Researcher: The target is a hydrogenase maturation protease from Cyanophyceae.

Target sequence: MNITDNEKISYLIIGYGNTIRGDDGAGYQIAEAVAQWNFDRVRSLAVHQLTPDLAEAIAQAKTVIFVDAVATLSEVKIEQLRPNYAASFTGHYADPRSILALTCTLYKAIPTAYQILIPAVNFSFDETLSPVTIKNVDLALVKIKQLVSQQSSRRMITYDRTL

Starting minibinder: SMTPVERAFPELLEEIAASYPGLSPKEAFETFLRENGWDPARGYRVVKRLVERFGDEFTDDQRRLFDAILANA

Backbone model:
């Protein structure tokens, strides 16, 4: 399936993580929150893990944003991704770079891709996020909204109450 | 010649079939999709796209496997 730019959505958010392992659910929750925004040409998928079938959805977007929880950072990090064509899908999980490579290979699509890494502290059996991770989720949502609305130089000072 | 990424997906499909003895290739694929969180409709479409893109580069055994997975999909 070769999709033209006129038919593509602008942004696809893919938030992933295990929602019964505490803060590991942060990416999943971010994707759920973005889905409620109902922005035109913005779509969001909350999944428990990355899987190769996502390549089709990624091919339908101009920009894809992967959102994941990590234990190794102290602040939200955004980085641009490039496909990793040396990657393997054998096993249970694919990383974002390997899925991007599959997308490019199967669909001849080259979306712009970002990864947002959410600092996380508690991975115990728990369906809730820790307070510090909630703050990082809120910050990430602000950054995602700026990216998808292209309003990075303007504060969102227009108050939702006045709309 | 196929790159590592291009070979990895066909190889995964072969491993799936081998991992569920007693199931048909289609049943094995469907079982794998459920256990690993793939969307079923997207899963079949990705396999179909693989065959469309690289069908001439597959062995006869691989083509038979992928056709069996896609039967009535």
């Amino acid at each position: 399936m070769n999709i033209t730019d006129n038919e593509k959505i602008s942004y696809l958010i893919i938030g992933y993580g295990n929602t019964i392992r505490g803060d590991d659910g942060a990416g999943y929750q971010i994707a759920e929150a973005v889905a409620q925004w109902n922005f035109d040409r913005v779509r969001s998928l909350a999944v428990h893990q990355l899987t190769p079938d996502l390549a089709e959805a990624i091919a339908q977007a101009k920009t894809v944003i992967f959102v994941d929880a990590v234990a190794t950072l102290s602040e939200v990090k955004i980085e641009q991704l490039r496909p990793n064509y040396a990657a393997s899908f054998t096993g249970h999980y694919a990383d974002p770079r390997s899925i991007l490579a599959l997308t490019c290979t199967l669909y001849k699509a080259i979306p712009t891709a970002y990864q947002i890494l959410i600092p996380a502290v508690n991975f115990s059996f728990d369906e809730t996020l820790s307070p510090v991770t909630i703050k990082n989720v809120d910050l990430a949502l602000v950054k995602i909204k700026q990216l998808v609305s292209q309003q990075s130089s303007r504060r969102m000072i227009t108050y939702d109450r006045t709309l | 010649s196929m790159t590592p990424v291009e070979r990895a997906f066909p190889e995964l499909l072969e491993e799936i079939a081998a991992s569920y003895p007693g199931l048909s290739p289609k049943e094995a694929f469907e079982t794998f999709l459920r256990e690993n969180g793939w969307d079923p409709a997207r899963g079949y479409r990705v396999v179909k796209r693989l065959v469309e893109r690289f069908g001439d580069e597959f062995t006869d055994d691989q083509r038979r496997l992928f056709d069996a997975i896609l039967a009535n999909a």

Modeller: All structures and binding changes here come from computational predictions, not measurements.

Researcher: Does predicted binding drop with V46N/F54L?

Modeller: Yes, steeply. In the starting binder, helix 3 rests Val46 against target Asp53, and Phe54 against target Thr105 and Leu106. The candidate has no reliable pose. A polar amide and a smaller side chain may spoil that packing, though neither swap is isolated. The start remains the working design.

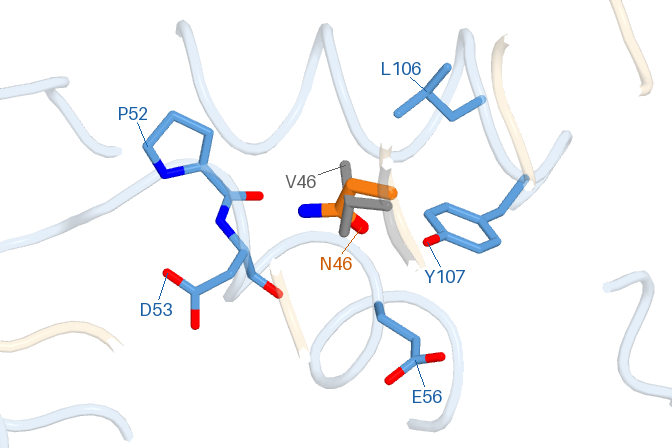
V46N overlaid on the earlier pose near target Asp53 and Leu106, with the old side chain gray, the new orange and target residues blue. In every panel, a dashed line is a polar contact in that particular model; a bond that most other predictions lack is treated as absent in the text.

Researcher: Does E6R/F54Q tighten or loosen the modelled complex?

Modeller: It loosens it greatly, leaving no dependable pose, so neither swap stays. Binder Glu6 and Phe54 both originally touch target Thr105. Losing Phe54 again suggests its ring matters, although the charge reversal could also hurt.

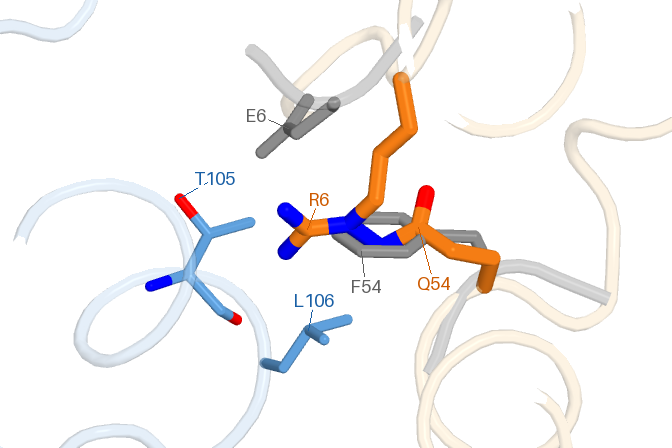
E6R/F54Q overlaid on the earlier pose beside target Thr105 and Leu106.

Researcher: Does R53V weaken the predicted interaction?

Modeller: No, it tightens. Binder Arg53 hydrogen-bonds to the backbone of target Thr105 but sits near the target's similarly positive Lys108. Valine gives up that bond while still touching target Leu106, so relief from repulsion probably outweighs the loss. Binder Phe32 also gains contact with target Gly91. R53V joins the working design.

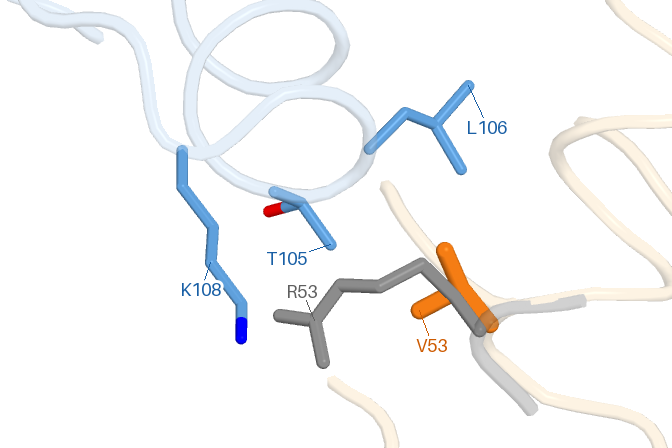
R53V beside target Thr105, Leu106 and Lys108.

Researcher: Is G37T a gain or a loss for predicted binding?

Modeller: Seemingly a large loss, so glycine stays. Binder Gly37 only grazes target Gln49, and the candidate cannot be placed reliably. Contacts explain little; perhaps this loop needs a backbone conformation that glycine allows and threonine resists.

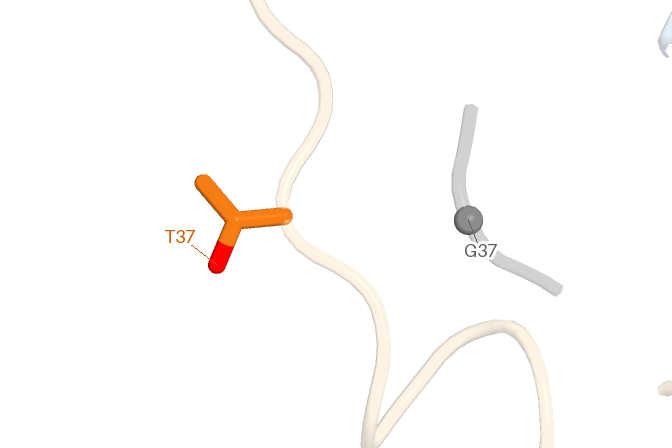
G37T overlaid on the earlier pose, with no target residue close enough to draw.

Researcher: Judge A8S/F32H: does computed binding drop?

Modeller: No, it climbs sharply, and both swaps carry forward. In binder helix 1, Ser8 keeps alanine's contact with target Phe89, adds a hydrogen bond to its backbone and touches target Ser88. In helix 2, His32 trades phenylalanine's contact with target Gly91 for a hydrogen bond to target Tyr93. Binder Val5 and Phe9 also gain packing. Satisfying this target loop's polar groups plausibly helps, but the credit cannot be divided.

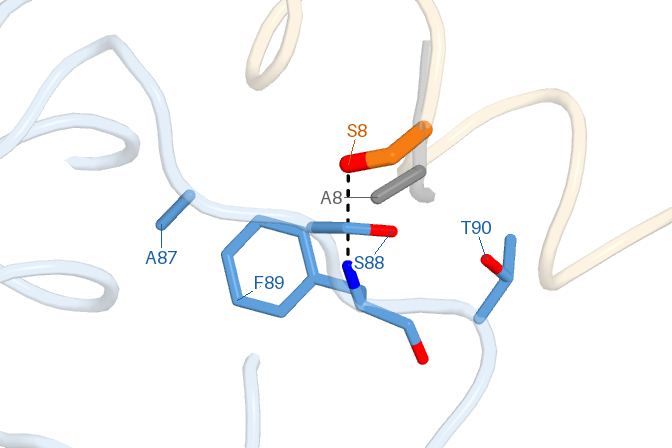
A8S beside target Ser88 and Phe89.

Researcher: In the model, does E6V/L70S tighten or loosen the complex?

Modeller: Neither; it is about the same, and the working design stands. Binder Val6 touches target Thr105 as glutamate does, while position 70 in helix 4 has no lasting target contact either way. Packing gains and losses elsewhere may cancel.

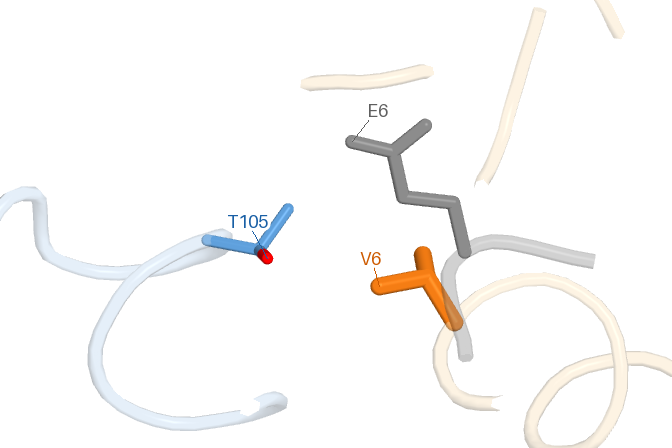
E6V beside target Thr105.

Researcher: Does T3P/E6V/S24D/P40I weaken the predicted interaction?

Modeller: No, it tightens, and all four enter the working design. Binder Thr3 merely brushes target Tyr85, whereas Pro3 lies against both Tyr85 and Thr105. Binder Val6 retains the Thr105 contact, positions 24 and 40 make no sustained contact, and Val53 eases off target Leu106. Proline's rigid ring may seat the binder's N-terminus better, but its contribution is not isolated.

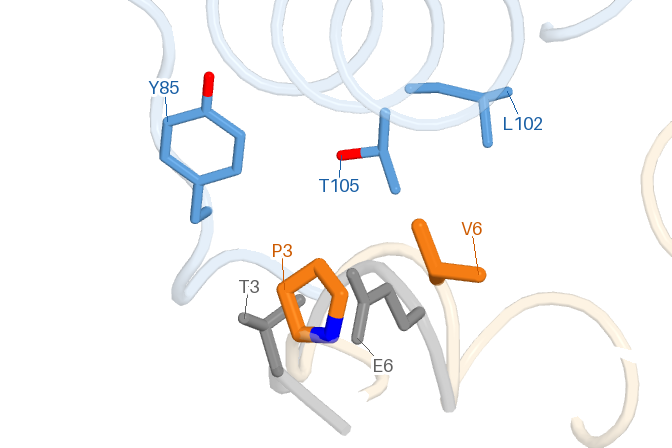
T3P/E6V near target Tyr85, Leu102 and Thr105.

Researcher: Is D39N a predicted gain or loss?

Modeller: Seemingly a wash, and it is not kept. This binder loop residue hydrogen-bonds to target Asp53 through its own backbone, which probably explains why aspartate and asparagine serve equally.

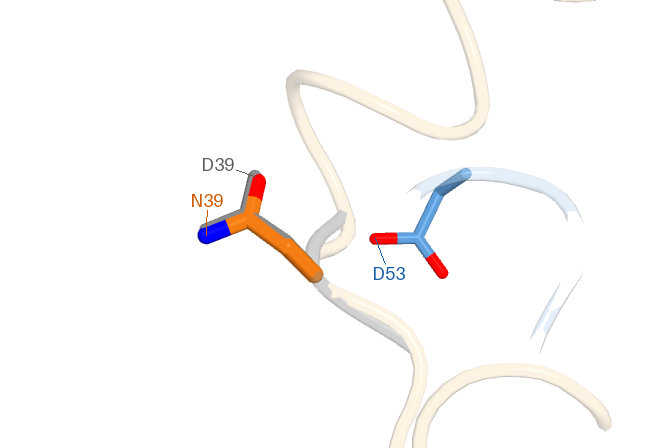
D39N beside target Asp53.

Researcher: Does expected binding drop with P3S/V6L/S8D/L12F?

Modeller: Yes, it drops, so the candidate is set aside. Binder Leu6 still meets target Thr105, and Phe12 adds target Tyr93 to leucine's Phe89 contact. However, binder Ser3 loses proline's packing with target Tyr85, Asp8 loses serine's bond to the Phe89 backbone, and binder Val5 loses its backbone bond to Tyr85. The extra aromatic contact apparently cannot compensate.

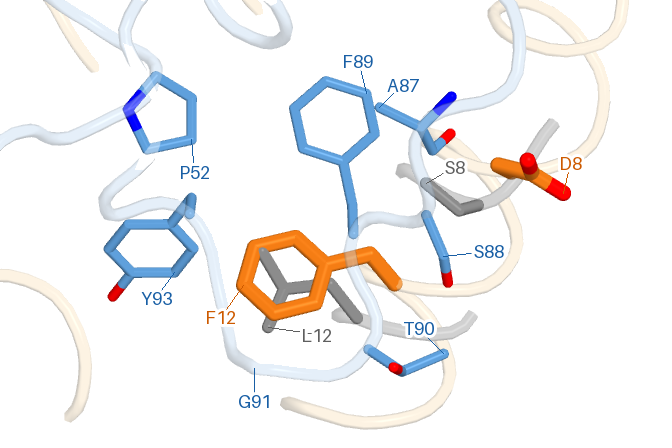
S8D/L12F near target Ser88, Phe89 and Tyr93.

Researcher: Does D39N/F58L tighten or loosen the modelled complex?

Modeller: Neither, so the working design stands. Binder Asn39 preserves the backbone bond to target Asp53, and loop position 58 has no stable target contact with either side chain. Binder Phe9 slips off target Leu102 at no evident cost.

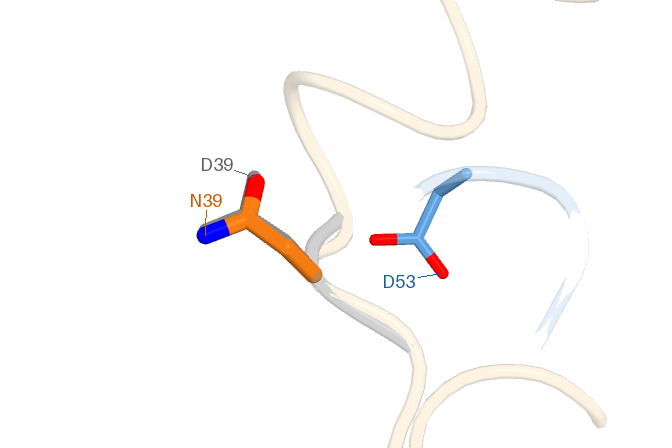
D39N beside target Asp53.

Researcher: Does E15Q/D39N weaken the computed interaction?

Modeller: No, it is essentially unaffected, and neither is adopted. In binder helix 1, Gln15 leans on target Thr90 just as glutamate does, and Asn39 keeps its backbone bond. Neither negative charge seems necessary.

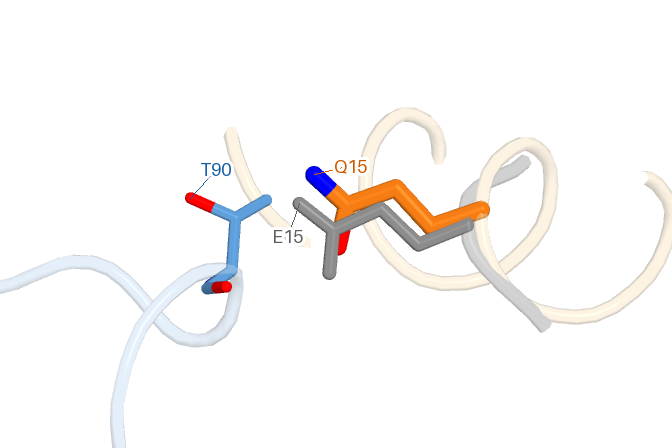
E15Q beside target Thr90.

Researcher: Is P3T/S8A/H32Y/V53R a gain or a loss in the predictions?

Modeller: Seemingly a heavy loss, so none is kept. Binder Thr3 loses proline's contact with target Thr105, and Ala8 lacks the hydroxyl that bonds to target Phe89. Binder Arg53 regains its Thr105 backbone bond but again approaches target Lys108. Position 32 has no persistent target contact by now, as histidine or tyrosine. Binder Phe9, Leu12 and Glu15 also lose packing along target Phe89 and Thr90, so several effects may combine.

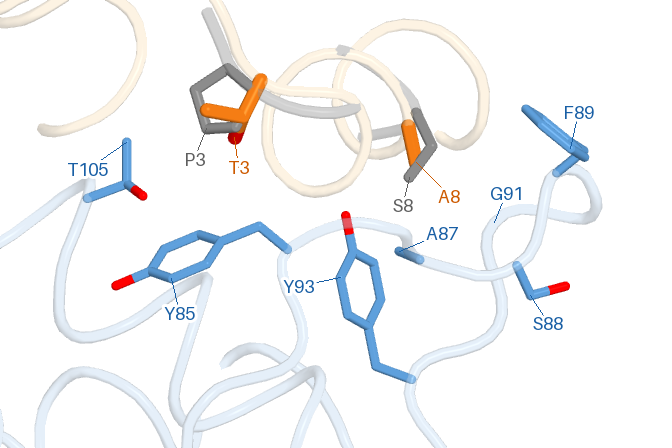
P3T/S8A near target Tyr85, Ser88, Phe89 and Thr105.

Researcher: Judge E15R/H32F/V53R/L70A: does predicted binding drop?

Modeller: Yes, sharply, and the working design stays. Binder Arg15 only skims target Thr90, where glutamate packs, and binder Leu12 leaves target Phe89. Positions 32 and 70 have no firm target contact before or after. Binder Arg53 beside target Lys108 again suggests repulsion, though the other swaps may share the blame.

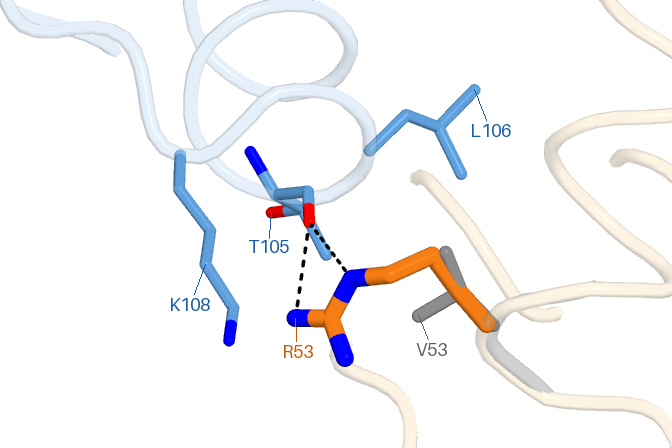
V53R beside target Thr105, Leu106 and Lys108.

Researcher: In the model, does L12D/R45P/V46L/V53L tighten or loosen the complex?

Modeller: It loosens it greatly, so none carries forward. Binder Pro45 forfeits arginine's salt bridge to target Glu56 and may distort helix 3. Binder Asp12 meets target Thr90 in place of leucine's hydrophobic partner, Phe89. Binder position 46 shifts from target Asp53 to Pro52, while Leu53 rests more fully on target Leu106. The lost salt bridge and Phe89 packing are plausible causes, neither isolated.

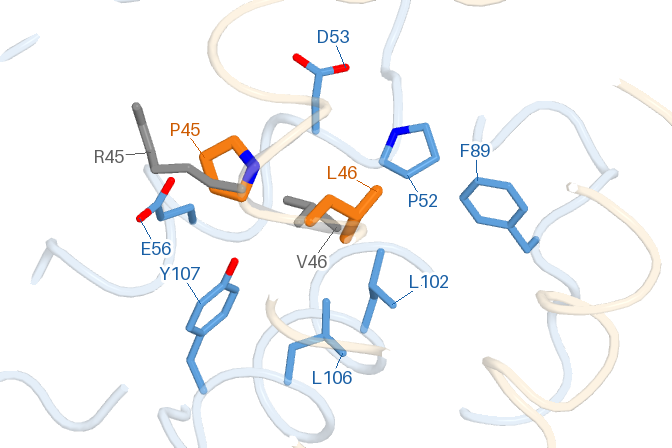
R45P/V46L near target Pro52, Asp53, Glu56 and Tyr107.

Researcher: Does L33A/F58L weaken the predicted interaction?

Modeller: No, it is essentially unaffected, and neither is retained. Binder positions 33, in helix 2, and 58 lack consistent target contacts before and after, which may be why smaller side chains are tolerated.

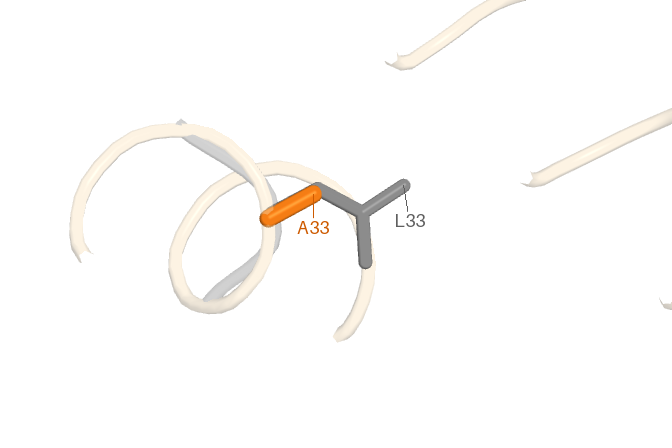
L33A, with no target residue close enough to draw.

Researcher: Is F58L alone a gain or a loss for expected binding?

Modeller: Seemingly neither, so binder Phe58 stays. Neither side chain engages the target steadily. As in the other F58L candidates, binder Phe9 loses contact with target Leu102, suggesting that contact is dispensable.

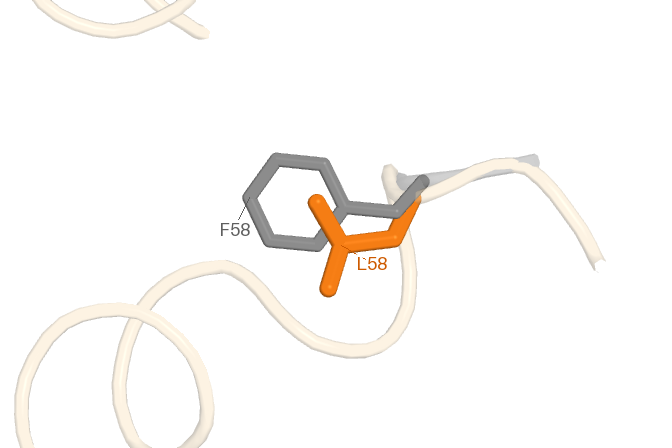
F58L, with no target residue near enough to show.

Researcher: Which design is best overall?

Modeller: The working design carrying T3P/E6V/A8S/S24D/F32H/P40I/R53V. Its interface is confidently modelled, and its predicted binding is far better than the start's.

Final sequence: SMPPVVRSFPELLEEIAASYPGLDPKEAFETHLRENGWDIARGYRVVKRLVEVFGDEFTDDQRRLFDAILANA

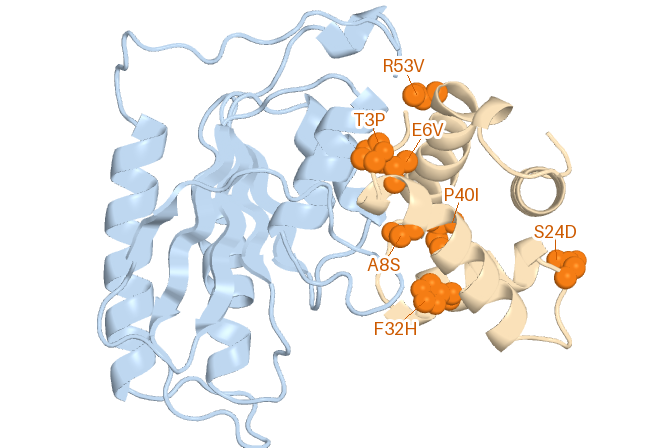
The final complex, with the target pale blue, the binder pale orange and side chains that differ from the start as orange spheres.

Researcher: What does this target want from a binder?

Modeller: Along the target's Tyr85 to Thr90 loop, the predictions favor compact nonpolar residues at binder positions 3 and 5, a small hydrogen-bond donor at 8, and hydrophobic side chains at 9 and 12 against target Phe89.

At the target's acidic patch, they favor binder Arg42 and Arg45 pairing with Asp53 and Glu56, supported by binder Trp38, Val46 and the backbone at 39. Around target Thr105 and Leu106, they favor binder Arg49's hydrogen bond, hydrophobic Leu50 and Phe54, and a small, uncharged residue at 53.

They argue against arginine near target Lys108 and threonine in place of binder Gly37. Less certainly, since those swaps come in groups, they also disfavor aspartate at binder positions 8 or 12, proline at 45 and losing the ring at 54.